Researcher: The target is the CdiI immunity protein domain-containing protein from Alicyclobacillus cellulosilyticus.

Target sequence: MRSHLQYGEVINLIMENLNHLKDFLVGYWHMDVESTESGLKDVFKEMDKDAIQKMVLLIDRFLGSTDIDEDKIKFIEYCTDVYYPDMEPIQWLKHIREKLYDYVVRH

Starting minibinder: SAAMMILALRMFLEEVGDENLRTFLDILERMLDAVERAPVRDGEIYLRVEDPRGNVIHEMDVKEEEIDRFKRDLEELIRRARERLAAS

Predicted starting complex, target first:
């Protein structure tokens, strides 16, 4: 049985995780969202526990995937278009990750 | 952008299975080769990544000031992929 992927399929998988994180952040923290908490409320209403747990793992991979915070900051700012006073983008995403994790553990 | 591509590649290396590791490594090597050969035009290079049959599988622009870092990041990823392949 064929278990190997073609070159085009591999390149598509390479982009899939980053695009999935982008869609998550854009989907819940775009210009029409009033707060971090408002977006989280929508996440918990719309996503099941397994999906939230997978997102926690994806965020952890993203945060641990490079030595340079500048690239992570640019990505987060590109996705959210939302200003969070008193919180830098990396700190903000870690805060989101912790809220998602707490939800998964308690429910 | 070049930084976003490197982020995606790093994340993928952590999850790629052994059955696709050689293909992934070859893609990295083709990407590096494309970066090394592409002429700079208007402050950017235009990358065309091809499979062995000549089909374009990915296209992107890299700003001239990002080229050296992009190359170093690709070289590090290639080294890591080769080490993993040798250990398998």
């Amino acid at each position: 049985m064929r278990s190997h992927l073609q070159y085009g399929e591999v390149i598509n998988l390479i982009m899939e995780n980053l695009n999935h994180l982008k869609d998550f952040l854009v989907g819940y923290w775009h210009m029409d969202v009033e707060s971090t908490e408002s977006g989280l409320k929508d996440v918990f209403k719309e996503m099941d526990k397994d999906a939230i747990q997978k997102m926690v793992l994806l965020i952890d991979r993203f945060l641990g995937s490079t030595d340079i915070d500048e690239d992570k900051i640019k990505f987060i700012e590109y996705c959210t278009d939302v200003y969070y006073p008193d919180m830098e983008p990396i700190q903000w995403l870690k805060h989101i990750r912790e809220k998602l994790y707490d939800y998964v553990v308690r429910h | 952008s070049a930084a976003m591509m490197i982020l995606a590649l790093r994340m993928f290396l952590e999850e790629v299975g052994d059955e696709n590791l050689r293909t992934f490594l070859d893609i990295l090597e083709r990407m590096l080769d494309a970066v090394e050969r592409a002429p700079v035009r208007d402050g950017e290079i235009y990358l065309r990544v091809e499979d062995p049959r000549g089909n374009v599988i990915h296209e992107m622009d890299v700003k001239e000031e990002e080229i050296d870092r992009f190359k170093r990041d690709l070289e590090e990823l290639i080294r890591r992929a080769r080490e993993r392949l040798a250990a398998s």

Modeller: All the structures and changes in binding we discuss are computed, and none is a measurement.

Researcher: The first round makes the binder mutations A8V/I57L. How does it compare with the starting design, our baseline?

Modeller: Predicted affinity falls. In the binder's first helix, V8 keeps alanine's contacts with target I14 and L18 and adds M15. On the second strand, L57 still meets target Y7 and I11 but leaves G8. Either mutation could be responsible.

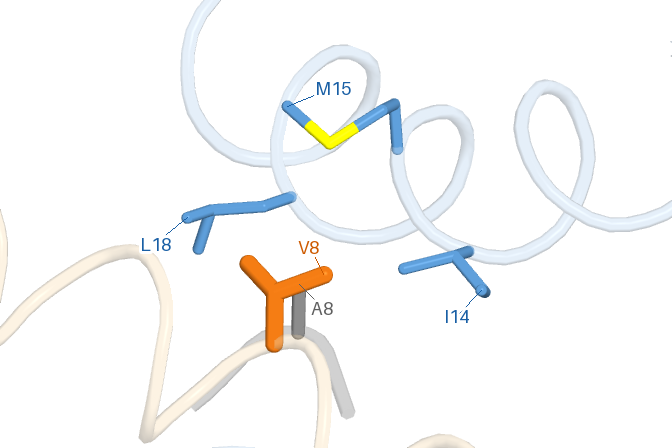
A8V beside target I14, M15 and L18, with the old side chain gray, the new one orange and target residues blue. Throughout, dashed lines are the polar contacts of just the one model drawn; the text goes by what most predictions agree on, which may be fewer bonds.

Researcher: What about I27V/D51E?

Modeller: Predicted binding is essentially unchanged, so the baseline stays. The shorter V27, in the binder's second helix, loses target V10 but holds Y7 and I11. In a binder loop, E51 rests against target Y7 as aspartate did. Binder E19 also loses its backbone hydrogen bond with target H4, at no evident net cost.

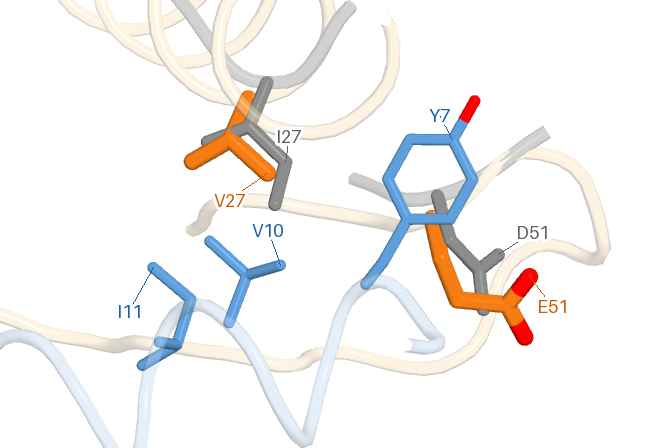
I27V/D51E with target Y7, V10 and I11.

Researcher: And M4L/T23V?

Modeller: The prediction is about level, and neither is kept. Binder L4 covers target L18 and F75 just as methionine did, while V23 takes over threonine's contacts with target Y7 and V10. Both replacements are similar in size to the originals, which probably preserves the fit.

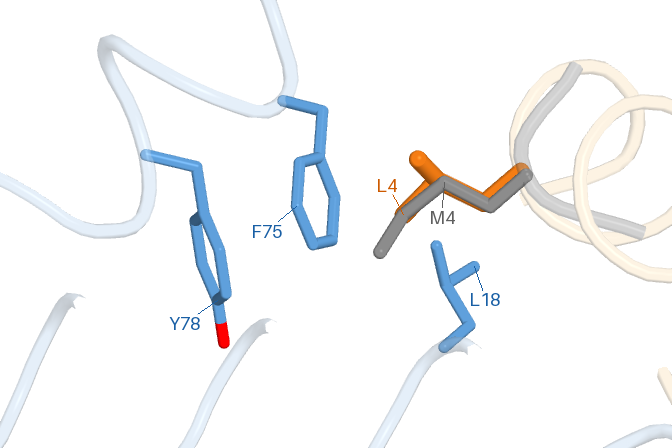
M4L with target L18, F75 and Y78.

Researcher: What does N20M/I27M do?

Modeller: It comes out behind in the prediction. Binder N20 formed a hydrogen bond to the backbone of target L5, and methionine can only lean against that residue. M27 adds target I14 to isoleucine's contacts, while the bond between binder E19 and target H4 disappears. Losing asparagine's bond may matter, but so may exchanging a branched side chain for a long, flexible one at 27.

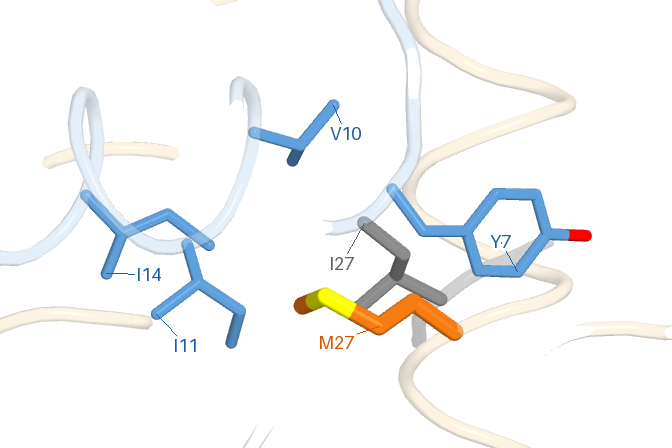
I27M with target Y7, V10, I11 and I14.

Researcher: How does A8V fare alone?

Modeller: It is expected to be a weaker binder. Valine meets the same target residues as alanine, I14 and L18. Elsewhere, binder R10 gains a salt bridge to target D67, but binder I57 and H58 lose touch with target G8 and I11, respectively. I infer that space at position 8 is tight and that valine nudges the surfaces out of alignment.

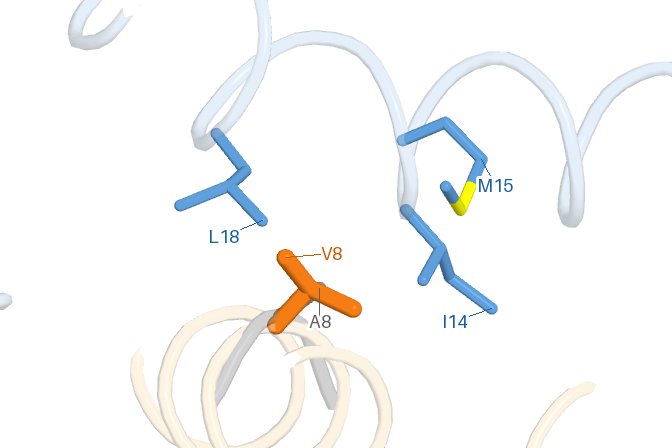
A8V with target I14, M15 and L18.

Researcher: Next is M11L/F12Y, in the binder's first helix.

Modeller: Predicted affinity holds roughly steady, and the baseline remains. Binder L11 keeps target N17, R61 and F62 but falls short of L58, which methionine reached. Y12 lies against target V10, L13 and I14, as phenylalanine did. Retaining a hydrophobic side chain and an aromatic ring seems to conserve most of the fit.

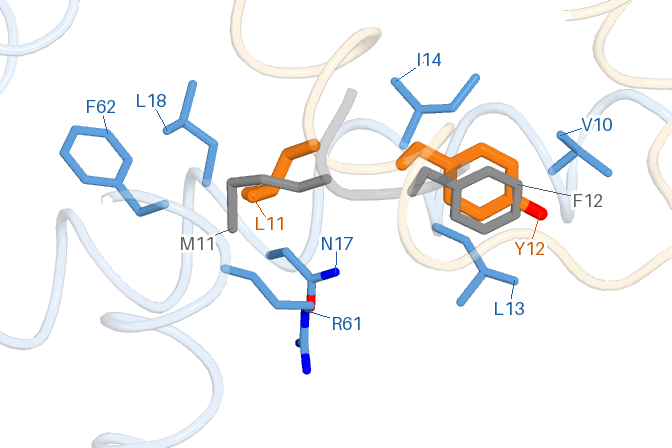
M11L/F12Y with target V10, L13, I14, N17, L18, R61 and F62.

Researcher: What happens with M5Y/I57V?

Modeller: There is no clear change in predicted binding, so we keep neither. Binder Y5 adds target I11 to methionine's contact with M15, while V57 only grazes the target's Y7, G8 and I11, where isoleucine sat firmly. The binder also settles in a different position, with its M11 leaving target F62. Gains and losses may be cancelling.

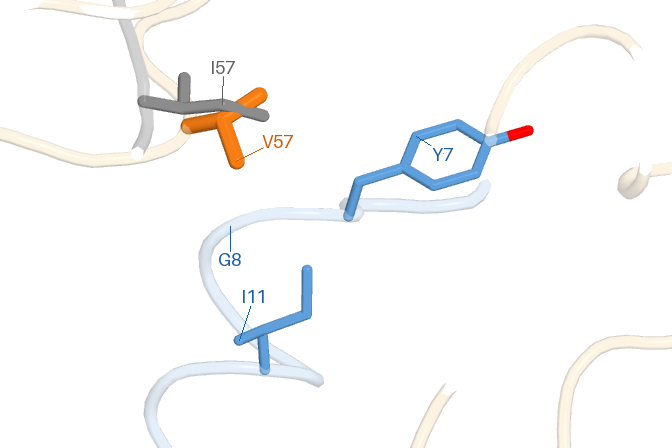
I57V with target Y7, G8 and I11.

Researcher: And E19H/I27F?

Modeller: The predicted effect is negative. Binder H19 has no lasting contact in place of glutamate's bond with target H4. F27 abandons target Y7, V10 and I11 and merely brushes H4 as the binder moves. Since the H4 bond also vanished in neutral rounds, I suspect the ring is too bulky for isoleucine's place, though this pair cannot prove it.

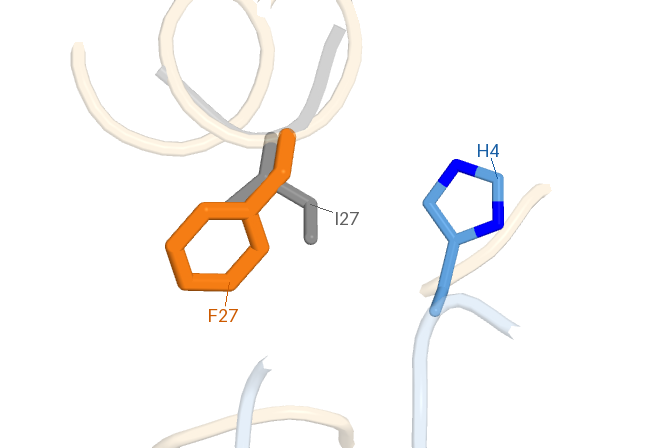
I27F with target H4, the old binder overlaid on the new pose.

Researcher: What about F12V by itself?

Modeller: Predicted binding is reduced. The binder's phenylalanine spanned target V10, L13 and I14, whereas valine reaches L13 and I14 but misses V10. This hydrophobic patch seems to need a broad side chain, which fits tyrosine being tolerated earlier.

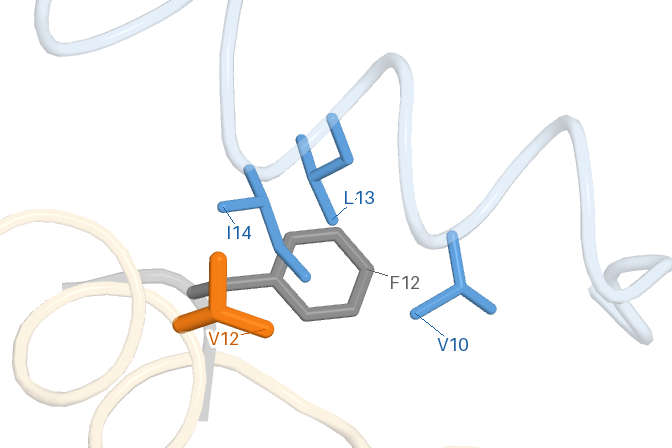
F12V with target V10, L13 and I14.

Researcher: How does M11E/E64K do?

Modeller: This pair falls behind the baseline in the prediction. Binder M11 nestled among target N17, L58, R61 and F62, and glutamate retains only R61. Position 64, in the binder's third helix, has no stable target contact before or after. The likelier cause is therefore a charge placed in a partly hydrophobic site, even with an arginine nearby.

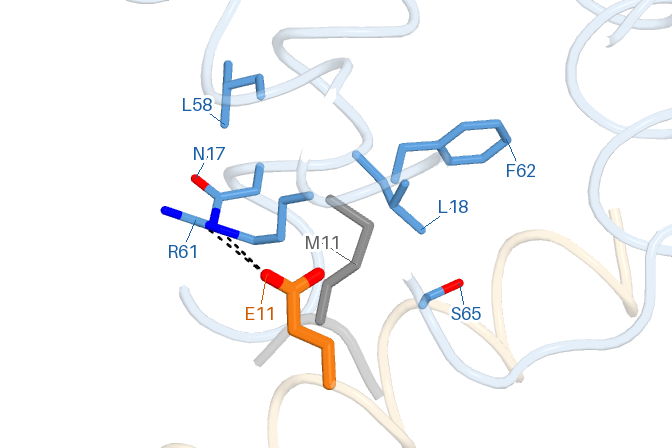
M11E with target N17, L18, L58, R61, F62 and S65.

Researcher: What comes of T23W/P52I?

Modeller: Predicted affinity falls sharply. Binder W23 keeps target Y7 but trades V10 for H4, and the loop residue I52 loses proline's contact with that same tyrosine. The binder is displaced, and its first helix gives up contacts with target I14, L18 and F62. Tryptophan's bulk, a loop loosened without proline, or both could explain it.

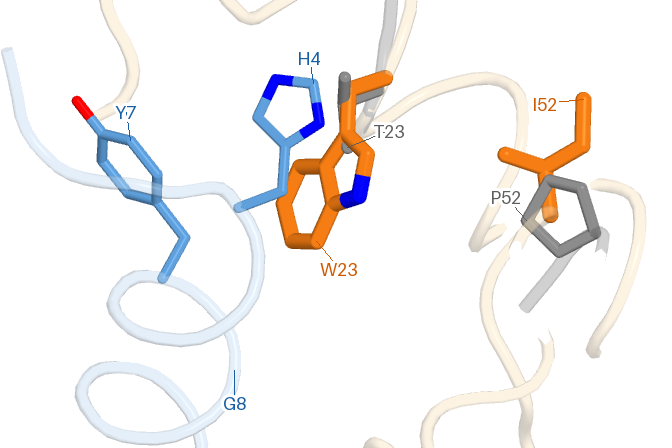
T23W/P52I with target H4, Y7 and G8, the old binder overlaid on the new pose.

Researcher: And M11S?

Modeller: The model expects a weaker binder. Serine scarcely reaches target R61 and loses methionine's contacts with N17, L58 and F62. As this mutation stands alone and adds no charge, it suggests that binder position 11 needs enough hydrophobic bulk to fill the site.

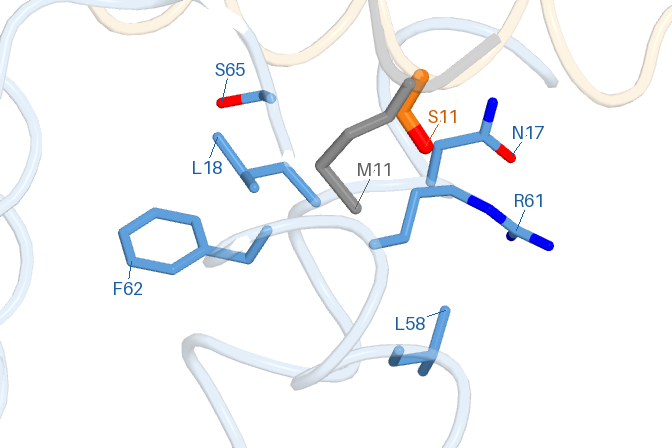
M11S with target N17, L18, L58, R61, F62 and S65.

Researcher: What does A3G/R10Q give?

Modeller: Predicted binding is improved, and both mutations enter the baseline. Binder A3 rested on target D71, which glycine only skims. Binder R10 lay against target T66, whereas Q10 meets D67 and forms a hydrogen bond to its backbone. Glutamine's amide suits a loop with exposed backbone groups, so that bond is a plausible reason, but glycine's share cannot be separated.

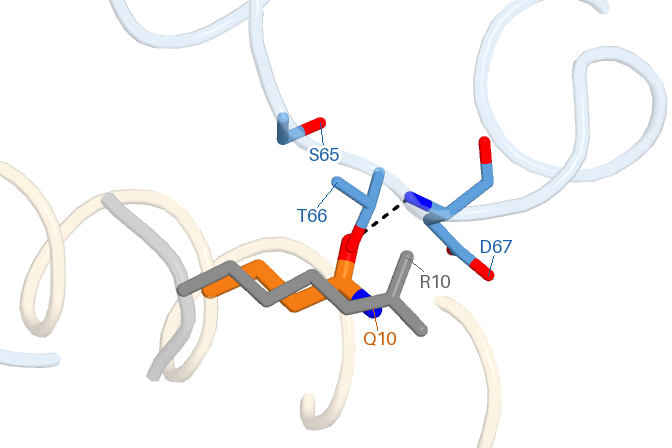
R10Q with target S65, T66 and D67.

Researcher: On that baseline, what about D73K?

Modeller: Predicted affinity rises, and K73 is carried forward. Aspartate, in the binder's third helix, sat near the like charges of target D67 and D71. Lysine instead forms a salt bridge with target D69, so the gain probably comes from turning repulsion into attraction. Binder L7 and M11 also pick up target L18, and binder E14 meets target R61.

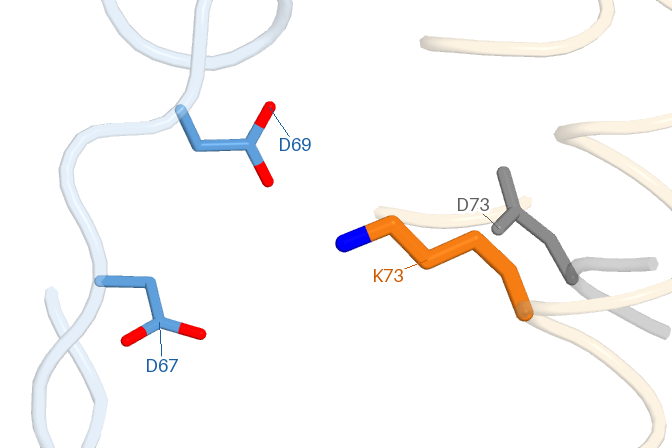
D73K with target D67 and D69.

Researcher: How about F12M/I57P?

Modeller: The predicted effect is strongly negative. Like valine before it, binder M12 keeps target L13 and I14 but misses V10. P57 loses isoleucine's hold on target Y7 and I11, and binder D26 no longer forms its hydrogen bond to that tyrosine. Proline lacks a backbone NH and may disrupt the binder's strand, so both mutations could contribute.

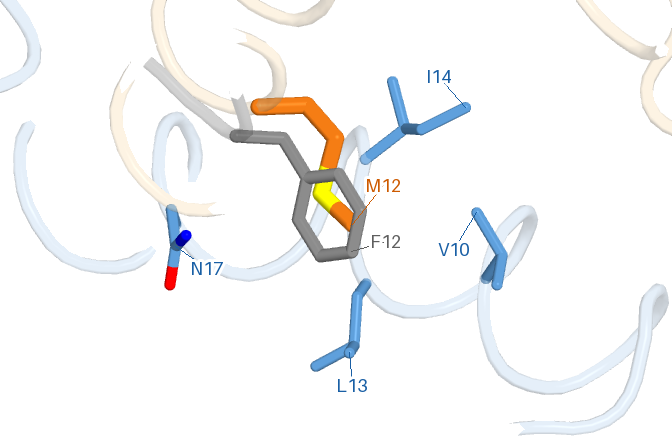
F12M with target V10, L13, I14 and N17.

Researcher: And L7V/F24D?

Modeller: It is expected to be a far weaker binder. Binder L7 sat among target L18, F62, D71, K72 and F75, and binder F24 lay against target I14. The mutant cannot be placed reliably on the target, so its contacts are unknown. Shortening the leucine could leave a gap, and aspartate puts a charge beside a hydrophobic surface, but I cannot divide the blame.

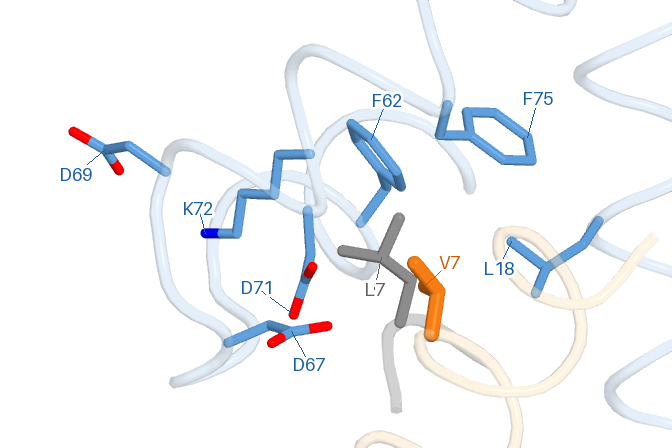
L7V with target L18, F62, D67, D69, D71, K72 and F75.

Researcher: What does F24W do on its own?

Modeller: Predicted affinity drops steeply. Tryptophan touches target I14 just as phenylalanine did, so the contacts do not explain the loss. Perhaps the larger ring strains the packing of the binder's second helix.

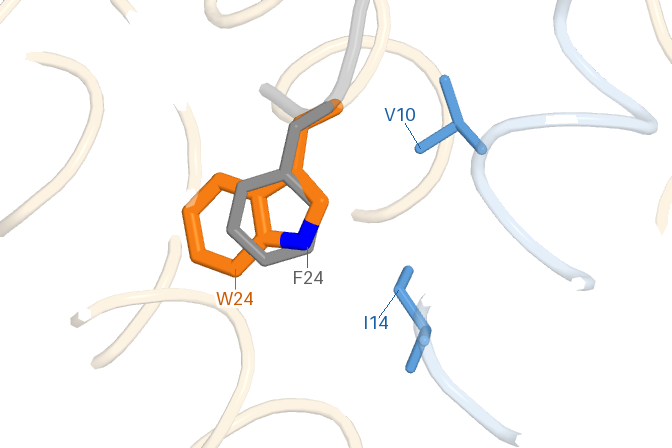
F24W with target V10 and I14.

Researcher: What happens when M11L/F12Y is made on the current baseline?

Modeller: It comes out ahead in the prediction and is kept. Binder L11 gives up target L18, L58 and F62, stays against N17 and R61, and gains a backbone hydrogen bond with R61. Y12 preserves the ring's contacts with target V10, L13 and I14. Binder I6 and L7 now reach target D67, and binder Q10 bonds to target T66, although the salt bridge from binder K73 to target D69 is lost. This pair was neutral earlier, so its value seems to depend on the mutations adopted since, and neither member can take the credit alone.

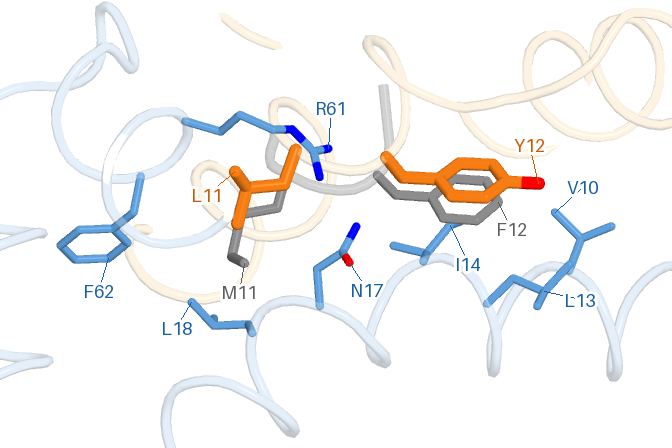
M11L/F12Y with target V10, L13, I14, N17, L18, R61 and F62.

Researcher: Which design is best overall?

Modeller: The one carrying A3G/R10Q/M11L/F12Y/D73K. It is predicted to bind far better than the starting design, and its interface is modelled with confidence.

Final sequence: SAGMMILALQLYLEEVGDENLRTFLDILERMLDAVERAPVRDGEIYLRVEDPRGNVIHEMDVKEEEIDRFKRKLEELIRRARERLAAS

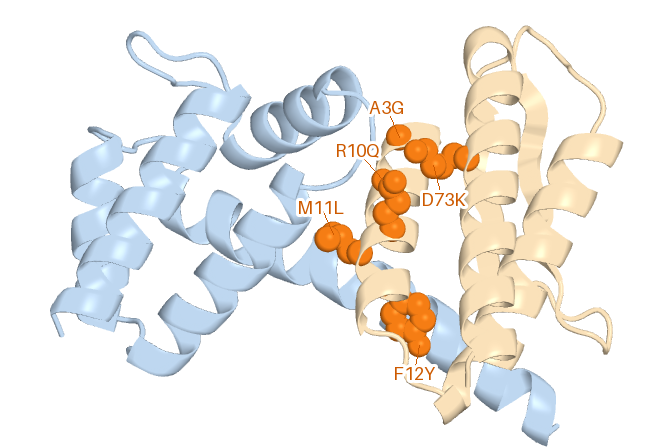
The final complex, with the target pale blue, the binder pale orange and side chains that differ from the start as orange spheres.

Researcher: So what does this target want from a binder?

Modeller: The predictions favor a closely fitted hydrophobic face on the binder's first helix. That means leucine at 7 against target L18 and F62, a small alanine at 8 against target I14 and L18, methionine or leucine at 11 beside target N17 and R61, and phenylalanine or tyrosine at 12 across target V10, L13 and I14. In the second helix, they favor keeping F24 against target I14. Around target Y7, modest side chains at binder 23 and 27 fit, supported by the binder's D26, P52 and I57.

At the polar edge, they favor binder Q10 for hydrogen bonds to the target's S65 to D67 loop, and binder R69 and K73 facing the acidic stretch from target D67 to D71. Binder E14 and E15 complement target R61 in the final model, though neither was varied.

Single mutations argue against valine at binder 8 or 12, serine at 11, tryptophan at 24 and aspartate at 73. With less certainty, since they came in pairs, the predictions also disfavor a charge at 11 or 24, large rings at 23 or 27, and proline at 57.